# Reading nanobody mutations at a bacterial protein surface

The target is a bacterial protein containing a dinitrogenase iron-molybdenum cofactor biosynthesis domain, and the sequence shown may be only part of it.

Target sequence: MKIAMPIFQDRISPRFDFSPEMWIIEVEGEEVVRKETFSTLNLNPHQRMEQLTFNGVDKLICGGIDRFSARELGGRGIEVIQDVIGEAEVVLDQFVKGTLRPGCRCERRQRRRCGWKRGFLLEKK

The site is mostly helical. One stretch presents Gln47, Glu50, Gln51, Thr53 and Phe54, and another presents Arg71, Glu72, Gly75 and Arg76. A loop contributes Leu43, and a strand contributes Glu26 and Glu28.

Starting nanobody: EVQLVESGGGLVQAGESLRLSCAASGSLFGVLSMGWYRQPPGKQREGVAAISSSGFLLYAESVKGRFAISKANAKNTVYLQMNSLRPEDTAVYYCKVLKRGGKYWGQGTQVTVSS

Folding the sequences together gives this model.
Amino acid sequence: MKIAMPIFQDRISPRFDFSPEMWIIEVEGEEVVRKETFSTLNLNPHQRMEQLTFNGVDKLICGGIDRFSARELGGRGIEVIQDVIGEAEVVLDQFVKGTLRPGCRCERRQRRRCGWKRGFLLEKK
Amino acid sequence: EVQLVESGGGLVQAGESLRLSCAASGSLFGVLSMGWYRQPPGKQREGVAAISSSGFLLYAESVKGRFAISKANAKNTVYLQMNSLRPEDTAVYYCKVLKRGGKYWGQGTQVTVSS
């Protein structure tokens, strides 16, 4: 499975369409088997979507994303996990462990509190 | 709907060049993003090059500077020019419409590069 993460300064970028970097990560089971970094500084939103499609991305983990881009990616068979905030390595760790949720704040000291800011608390198991 | 037929594969020596062609049918050829993928022996398919409907180009890092993708809209054809071929470029090469993540493949054309 391949996932993509728009990156700014080692964090999930607040905006999909303005991130200067994209991580494309290959995951097998609960292990990261490959991580590649691409410059996206000069790509418009359509070109970013073409890059994800070309690289065979299955899921996008991002912060903010406009409704049109999210819909277009869904039409390309790419699942969007949006409204994610935090350090990229923490977000990636939460994803491979199956604990990442939309709206999660994934900080080094607070990574296990994903999803708790929504007024509903979900058991981790 | 688009039908794709690849051609131009063969056996070549390292350092030689080869040009692959993908003939596409359908009235929407000019608006489609097209790509070349390859499957090396015993490995999964991997992206090689893509060209969007607007002419935006994508290349795998391993082929940048050696391969060039282009379109001839008047002929409904996508080309892959492969220069400075290496034995690791040996694979079945597939043409593909990029939309929807990849159900629409051609039959493939074999490229074999001997040392």
């Amino acid at each position: 499975m391949k996932i993509a993460m728009p990156i700014f300064q080692d964090r999930i970028s607040p905006r999909f369409d303005f991130s200067p970097e994209m991580w494309i990560i290959e995951v097998e089971g609960e292990e990261v088997v490959r991580k590649e970094t691409f410059s996206t500084l000069n790509l418009n939103p359509h070109q970013r979507m073409e890059q994800l499609t070309f690289n065979g991305v299955d899921k996008l983990i991002c912060g903010g994303i406009d409704r049109f881009s999210a819909r277009e990616l869904g039409g390309r068979g790419i699942e969007v996990i949006q409204d994610v905030i935090g350090e990229a390595e923490v977000v990636l760790d939460q994803f491979v462990k199956g604990t990442l949720r939309p709206g999660c704040r994934c900080e080094r000291r607070q990574r296990r509190r994903c999803g708790w800011k929504r007024g509903f608390l979900l058991e981790k198991k | 709907e688009v039908q794709l037929v690849e051609s131009g594969g063969g056996l070549v020596q390292a350092g030689e060049s080869l040009r692959l062609s993908c003939a596409a049918s359908g009235s929407l050829f000019g608006v489609l993003s097209m790509g070349w993928y390859r499957q090396p022996p015993g490995k999964q398919r991997e992206g090689v090059a893509a060209i969007s409907s607007s002419g935006f180009l994508l290349y795998a890092e391993s082929v940048k500077g050696r391969f060039a993708i282009s379109k001839a809209n008047a002929k409904n054809t996508v080309y892959l020019q492969m220069n400075s071929l290496r034995p690791e470029d040996t694979a079945v090469y597939y043409c593909k419409v990029l939309k929807r993540g990849g159900k629409y493949w051609g039959q493939g054309t074999q490229v074999t590069v001997s040392s």

Every structure and binding effect described here is computed, not measured. Both chains are numbered sequentially, without an antibody numbering scheme. Mutations are always in the nanobody, and each mutant is compared with the parent, the best design up to that point.

## 1. F56G and G101S

In CDR2, Phe56 rests against the target's Leu43 and Gln47, while Gly101 in CDR3 has no consistent partner. What happens with F56G and G101S together?

Computed binding goes down, and the mutant has no reliable placement on the target. Glycine removes the whole ring and loosens the backbone, a plausible cost, although the serine may also contribute.

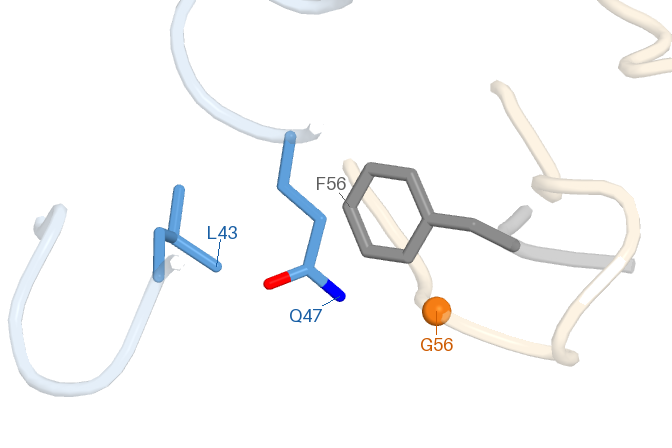
F56G near the target's Leu43 and Gln47, with the old side chain in gray, the new one in orange and target residues in blue. Only one of the repeated predictions is pictured each time, with dashes for its possible hydrogen bonds; some don't hold up in repeat predictions, and the text doesn't count them.

## 2. R100E

Arg100 in CDR3 only grazes the target's Gly75. How does the charge reversal R100E fare?

It is predicted to be deleterious, leaving the binding geometry uncertain. So faint a contact explains little, but charges act at a distance, and the target's Glu72 on that helix might repel a glutamate.

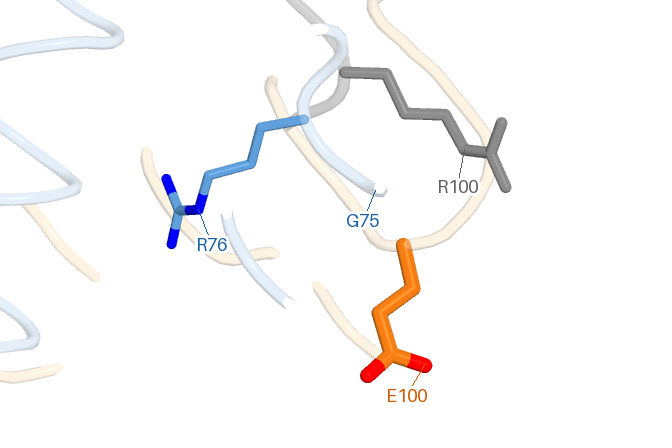
R100E, overlaid on the parent's pose, near the target's Gly75 and Arg76.

## 3. S33A

Ser33 in CDR1 hydrogen-bonds to the target's Glu50. What follows when S33A removes its hydroxyl?

The mutant underperforms in silico and finds no well-defined position. Alanine is almost as large as serine but has no side-chain donor, so the missing bond to Glu50 is the likely cause.

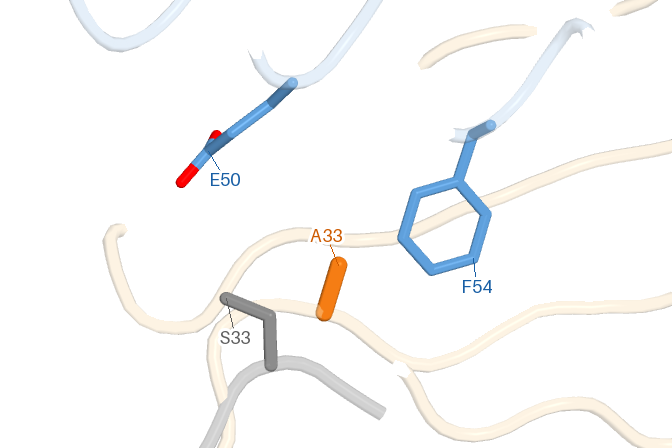
S33A beside the target's Glu50 and Phe54.

## 4. Y59N

Tyr59 in CDR2 brushes the target's Phe54. What does the smaller, polar side chain of Y59N do?

The mutation is predicted to be neutral, and the parent stays. Asn59 makes the same marginal contact, suggesting that the tyrosine ring adds little to this interface.

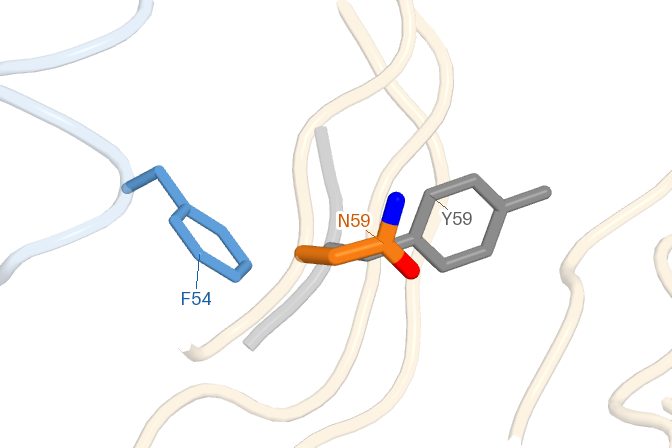
Y59N near the target's Phe54.

## 5. L58W

Leu58 in CDR2 nestles against the target's Glu50, Gln51 and Phe54. How does the larger hydrophobic group of L58W compare?

It is disfavored by the calculation, which yields no dependable arrangement of the complex. Leucine already fits against this helix, and a rigid double ring probably needs more room than is available.

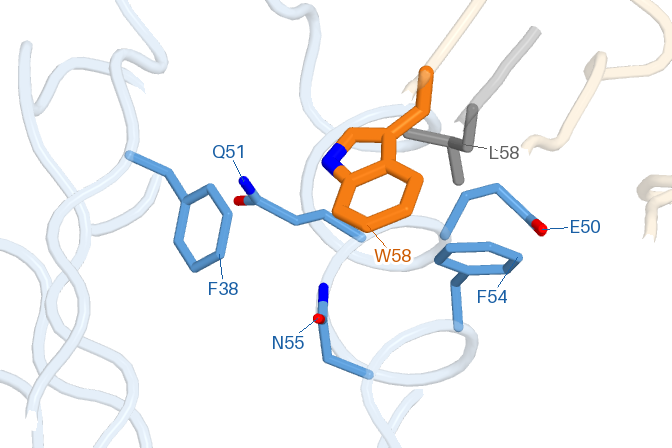
L58W among the target's Glu50, Gln51 and Phe54.

## 6. S33E and R100F

Ser33 bonds to the target's Glu50, and Arg100 lightly touches its Gly75. What is the effect of combining S33E with R100F?

The pair is predicted to diminish binding, and the docking becomes uncertain. Glu33 would put one negative charge beside another, while Phe100 gives up a positive charge. Either could be responsible.

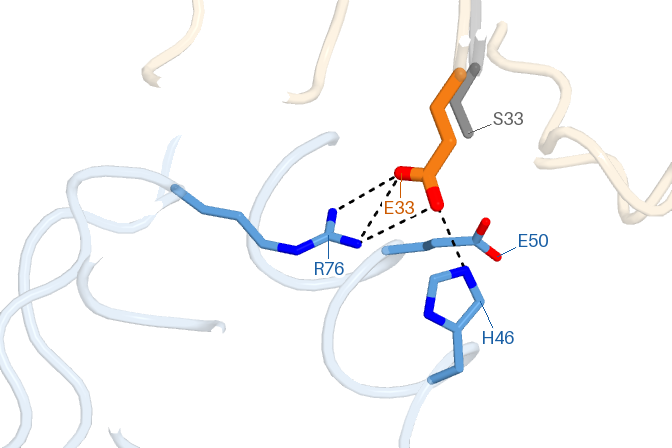
S33E near the target's His46, Glu50 and Arg76.

## 7. F56Q and R100W

Phe56 lies on the target's Leu43 and Gln47, and Arg100 skims its Gly75. F56Q removes an aromatic group and R100W adds one. Where does the balance fall?

Computed binding goes down, with no trustworthy model of the complex. Glutamine may be a poor substitute for a flat, nonpolar surface, but its effect cannot be separated from the loss of the arginine.

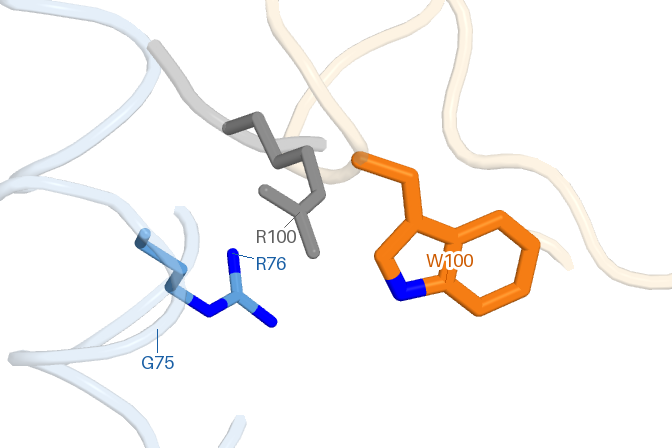
R100W, superimposed on the parent's pose, near the target's Gly75 and Arg76.

## 8. F56H

F56H keeps an aromatic ring where Phe56 meets the target's Leu43 and Gln47. How does this ring compare?

It underperforms in silico, and its placement is unresolved. Histidine is smaller and more polar than phenylalanine, so this position seems to need a broad hydrophobic face as well as aromatic character.

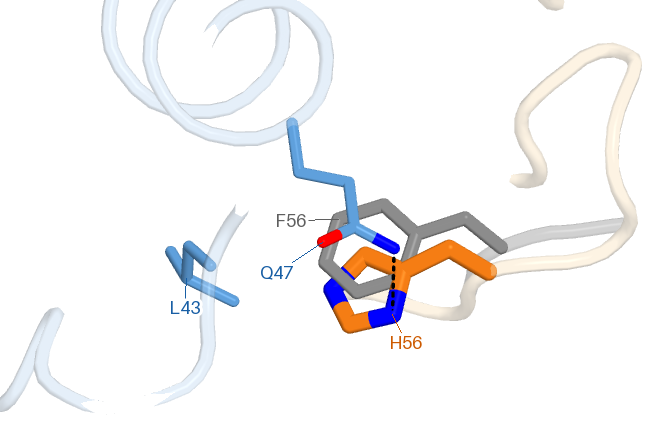
F56H beside the target's Leu43 and Gln47.

## 9. S52Y and L58Y

Ser52 in CDR2 is just within reach of the target's Glu50, and Leu58 sits against its Glu50, Gln51 and Phe54. What do S52Y and L58Y do together?

They are predicted to be deleterious, and no convincing bound position emerges. Two added rings may crowd the same helix. That fits the tryptophan result at position 58, though neither tyrosine is tested alone.

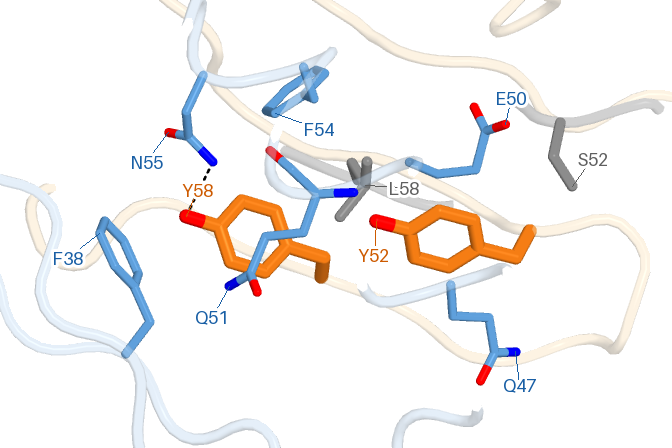
L58Y and S52Y near the target's Gln47, Glu50, Gln51 and Phe54.

## 10. A50Q and S52A

In CDR2, Ala50 leans on the target's Phe54, and Ser52 grazes its Glu50. How does A50Q with S52A fare?

The pair is predicted to boost binding and becomes the parent. The nanobody's Gln50 keeps the Phe54 contact and hydrogen-bonds to both the side chain and backbone of the target's Glu50, against which Ala52 now fits. An amide can donate to both carboxylate and carbonyl oxygens, which may explain the gain, but the credit belongs to the pair.

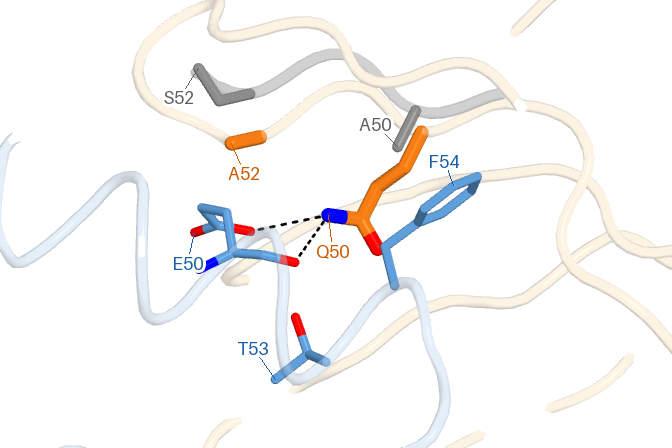
A50Q and S52A beside the target's Glu50, Thr53 and Phe54.

## 11. Y59W

Tyr59 still makes only glancing contact with the target's Phe54. What does enlarging it with Y59W do?

The mutation is disfavored by the calculation. Trp59 touches Phe54 no more closely, and the nanobody's Gln50 loses its bond to the backbone of the target's Glu50. A position that tolerated a smaller residue may disturb its neighbors when given a bulkier one.

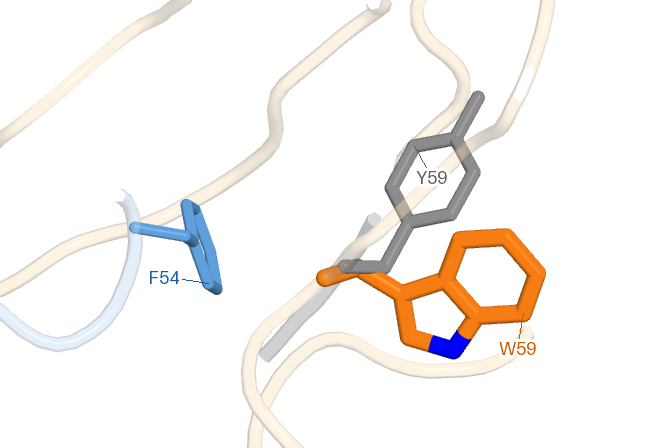
Y59W near the target's Phe54.

## 12. F56Y

In this parent, Phe56 rests on the target's Gln47 and Glu50. What happens when F56Y adds a hydroxyl?

Computed binding goes up, and the mutation is carried forward. Tyr56 retains both contacts, while the nanobody's Ser54 gains a hydrogen bond and close contact with the target's His46. Unlike glycine, glutamine or histidine, tyrosine preserves the six-membered ring. Its hydroxyl shows no bond here, so the benefit may come from a subtle shift of the loop.

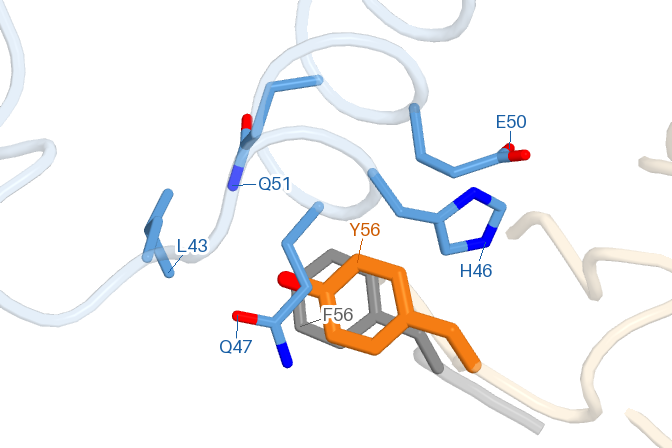
F56Y near the target's His46, Gln47, Glu50 and Gln51.

## 13. S33Q

Ser33 now only brushes the target's Glu50 and Thr53. What comes of lengthening it with S33Q?

The mutant is predicted to diminish binding. Gln33 makes only faint contacts with the target's Glu50, Thr53 and Arg76. The nanobody's Ser54 also loses its packing against His46, as does its Arg100 against Gly75. With Gln50 already bonded to the target's Glu50, a second glutamine may have nowhere useful to go.

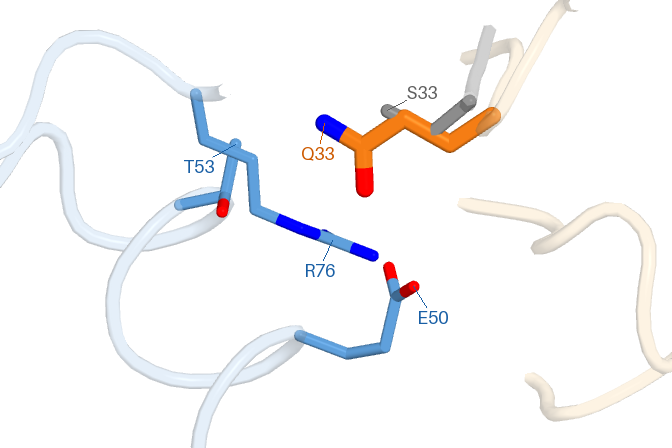
S33Q near the target's Glu50, Thr53 and Arg76.

## 14. Q50A and G101Y

The nanobody's Gln50 bonds to the target's Glu50 and lies against its Phe54. Gly101 now shares a backbone-to-backbone hydrogen bond with the target's Gly75. What do Q50A and G101Y do together?

The mutant is predicted to be strongly deleterious, with no credible docking. Alanine cannot make the amide's bonds, and tyrosine may obstruct the close backbone approach that glycine allows. Both helical stretches could be affected, and the shares of the loss are unknown.

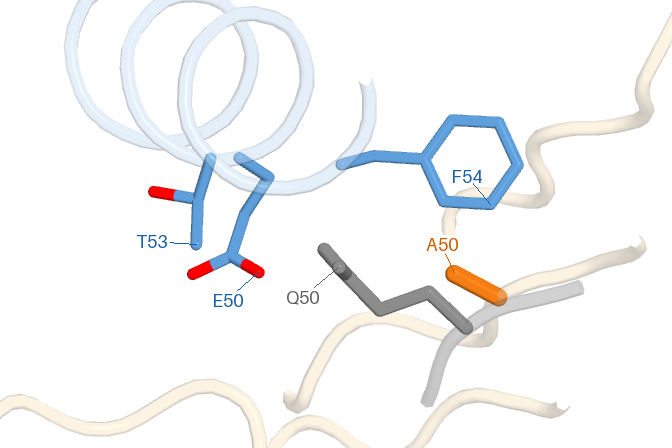
Q50A beside the target's Glu50, Thr53 and Phe54.

## 15. L32Y and S33Q

Leu32 in CDR1 lies against the target's Arg76, and Ser33 skims its Glu50 and Thr53. How does L32Y with S33Q compare?

It underperforms in silico. Tyr32 contacts both Gly75 and Arg76 on the target, but Gln33 remains loosely engaged, and the nanobody's Arg100 and Gly101 lose their contacts with Gly75. The ring may displace CDR3, although S33Q alone is already disfavored.

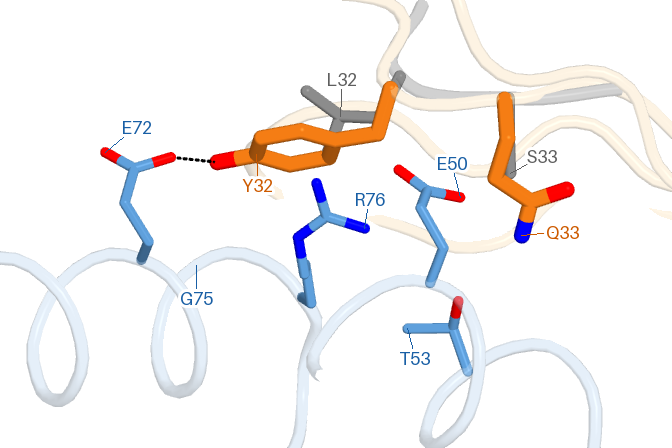
L32Y and S33Q near the target's Glu50, Thr53, Gly75 and Arg76.

## 16. S33Q and Q50A

Ser33 lightly touches the target's Glu50 and Thr53, while the nanobody's Gln50 bonds to Glu50 and contacts Phe54. What is the result of S33Q together with Q50A?

The combination outperforms the parent in silico and replaces it. Gln33 now bonds to the side chain and backbone of the target's Glu50 and fits against its Thr53. Ala50 keeps the Phe54 contact, and Tyr56 gains a hydrogen bond to the target's Gln51.

This mutant differs from mutant 13 only at position 50. The two glutamines apparently compete for one partner, and shortening residue 50 lets Gln33 take over.

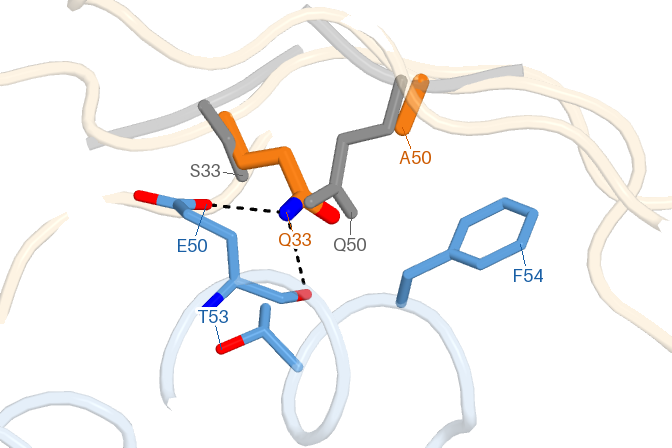
Q50A and S33Q beside the target's Glu50, Thr53 and Phe54.

## 17. Q33F and L58W

Gln33 bonds to the target's Glu50 and touches its Thr53, while Leu58 sits against its Glu50, Gln51 and Phe54. What happens with the aromatic pair Q33F and L58W?

Computed binding goes down sharply, and the complex has no reliable geometry. Phenylalanine cannot replace the amide's hydrogen bonds, and L58W was disfavored alone in the starting design, so both probably contribute.

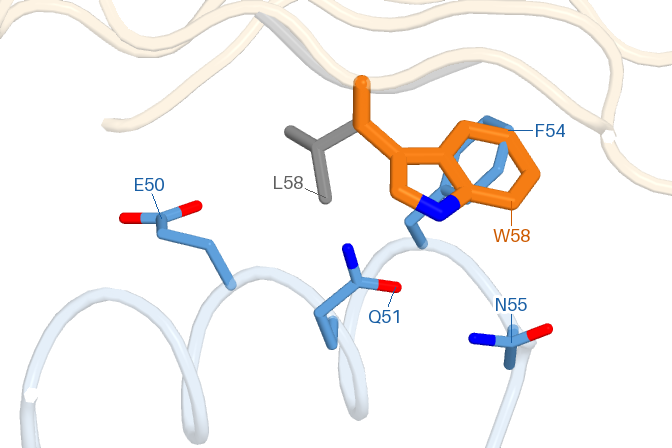
L58W, laid over the parent's pose, near the target's Glu50, Gln51 and Phe54.

## What the target asks of a binder

The best design is mutant 16, which differs from the start by S33Q, S52A and F56Y. Its predicted binding is far better than that of the starting nanobody, and its modelled interface has moderate confidence.

Final nanobody: EVQLVESGGGLVQAGESLRLSCAASGSLFGVLQMGWYRQPPGKQREGVAAIASSGYLLYAESVKGRFAISKANAKNTVYLQMNSLRPEDTAVYYCKVLKRGGKYWGQGTQVTVSS

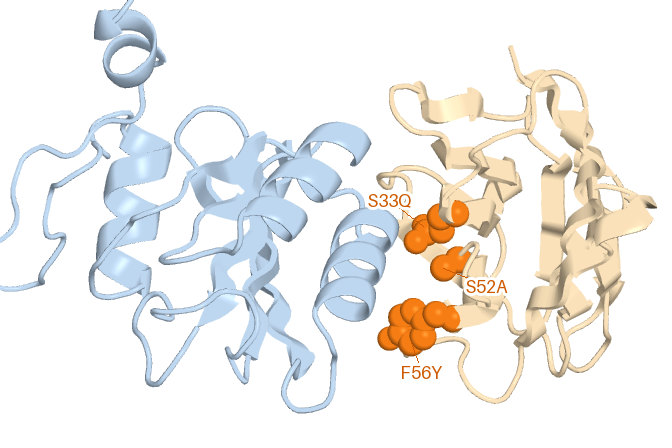
The final complex, with the target in pale blue, the nanobody in pale orange and side chains that differ from the start as orange spheres.

The predictions favor a single glutamine bonded to the side chain and backbone of the target's Glu50, best supplied from nanobody position 33 with alanine at 50. Around it they favor close-fitting nonpolar surfaces: Ala50 against the target's Phe54, Leu58 against Glu50, Gln51 and Phe54, and Ala52, never tested alone, against Glu50. Position 56 does best with a six-membered ring, especially tyrosine, which lies on the target's Gln47 and Glu50 and bonds to its Gln51.

On the other helical stretch, the predictions favor keeping the nanobody's Arg100, which forms a salt bridge with the target's Glu72, and Gly101, whose backbone bonds to Gly75. The nanobody's Leu32 and Leu98 cover the target's Arg76. In the framework, Tyr37 contacts the target's Phe54 and bonds to its backbone, and Gln44 bonds to its Glu26, though these two residues and Leu98 are never varied.

The calculations argue against glutamines at both 33 and 50, alanine at 33, histidine at 56, tryptophan at 58 or 59, and a negative charge at 100. Aromatic replacements at 32, 33, 52, 100 and 101 appear only in disfavored pairs, so the evidence against each is weaker.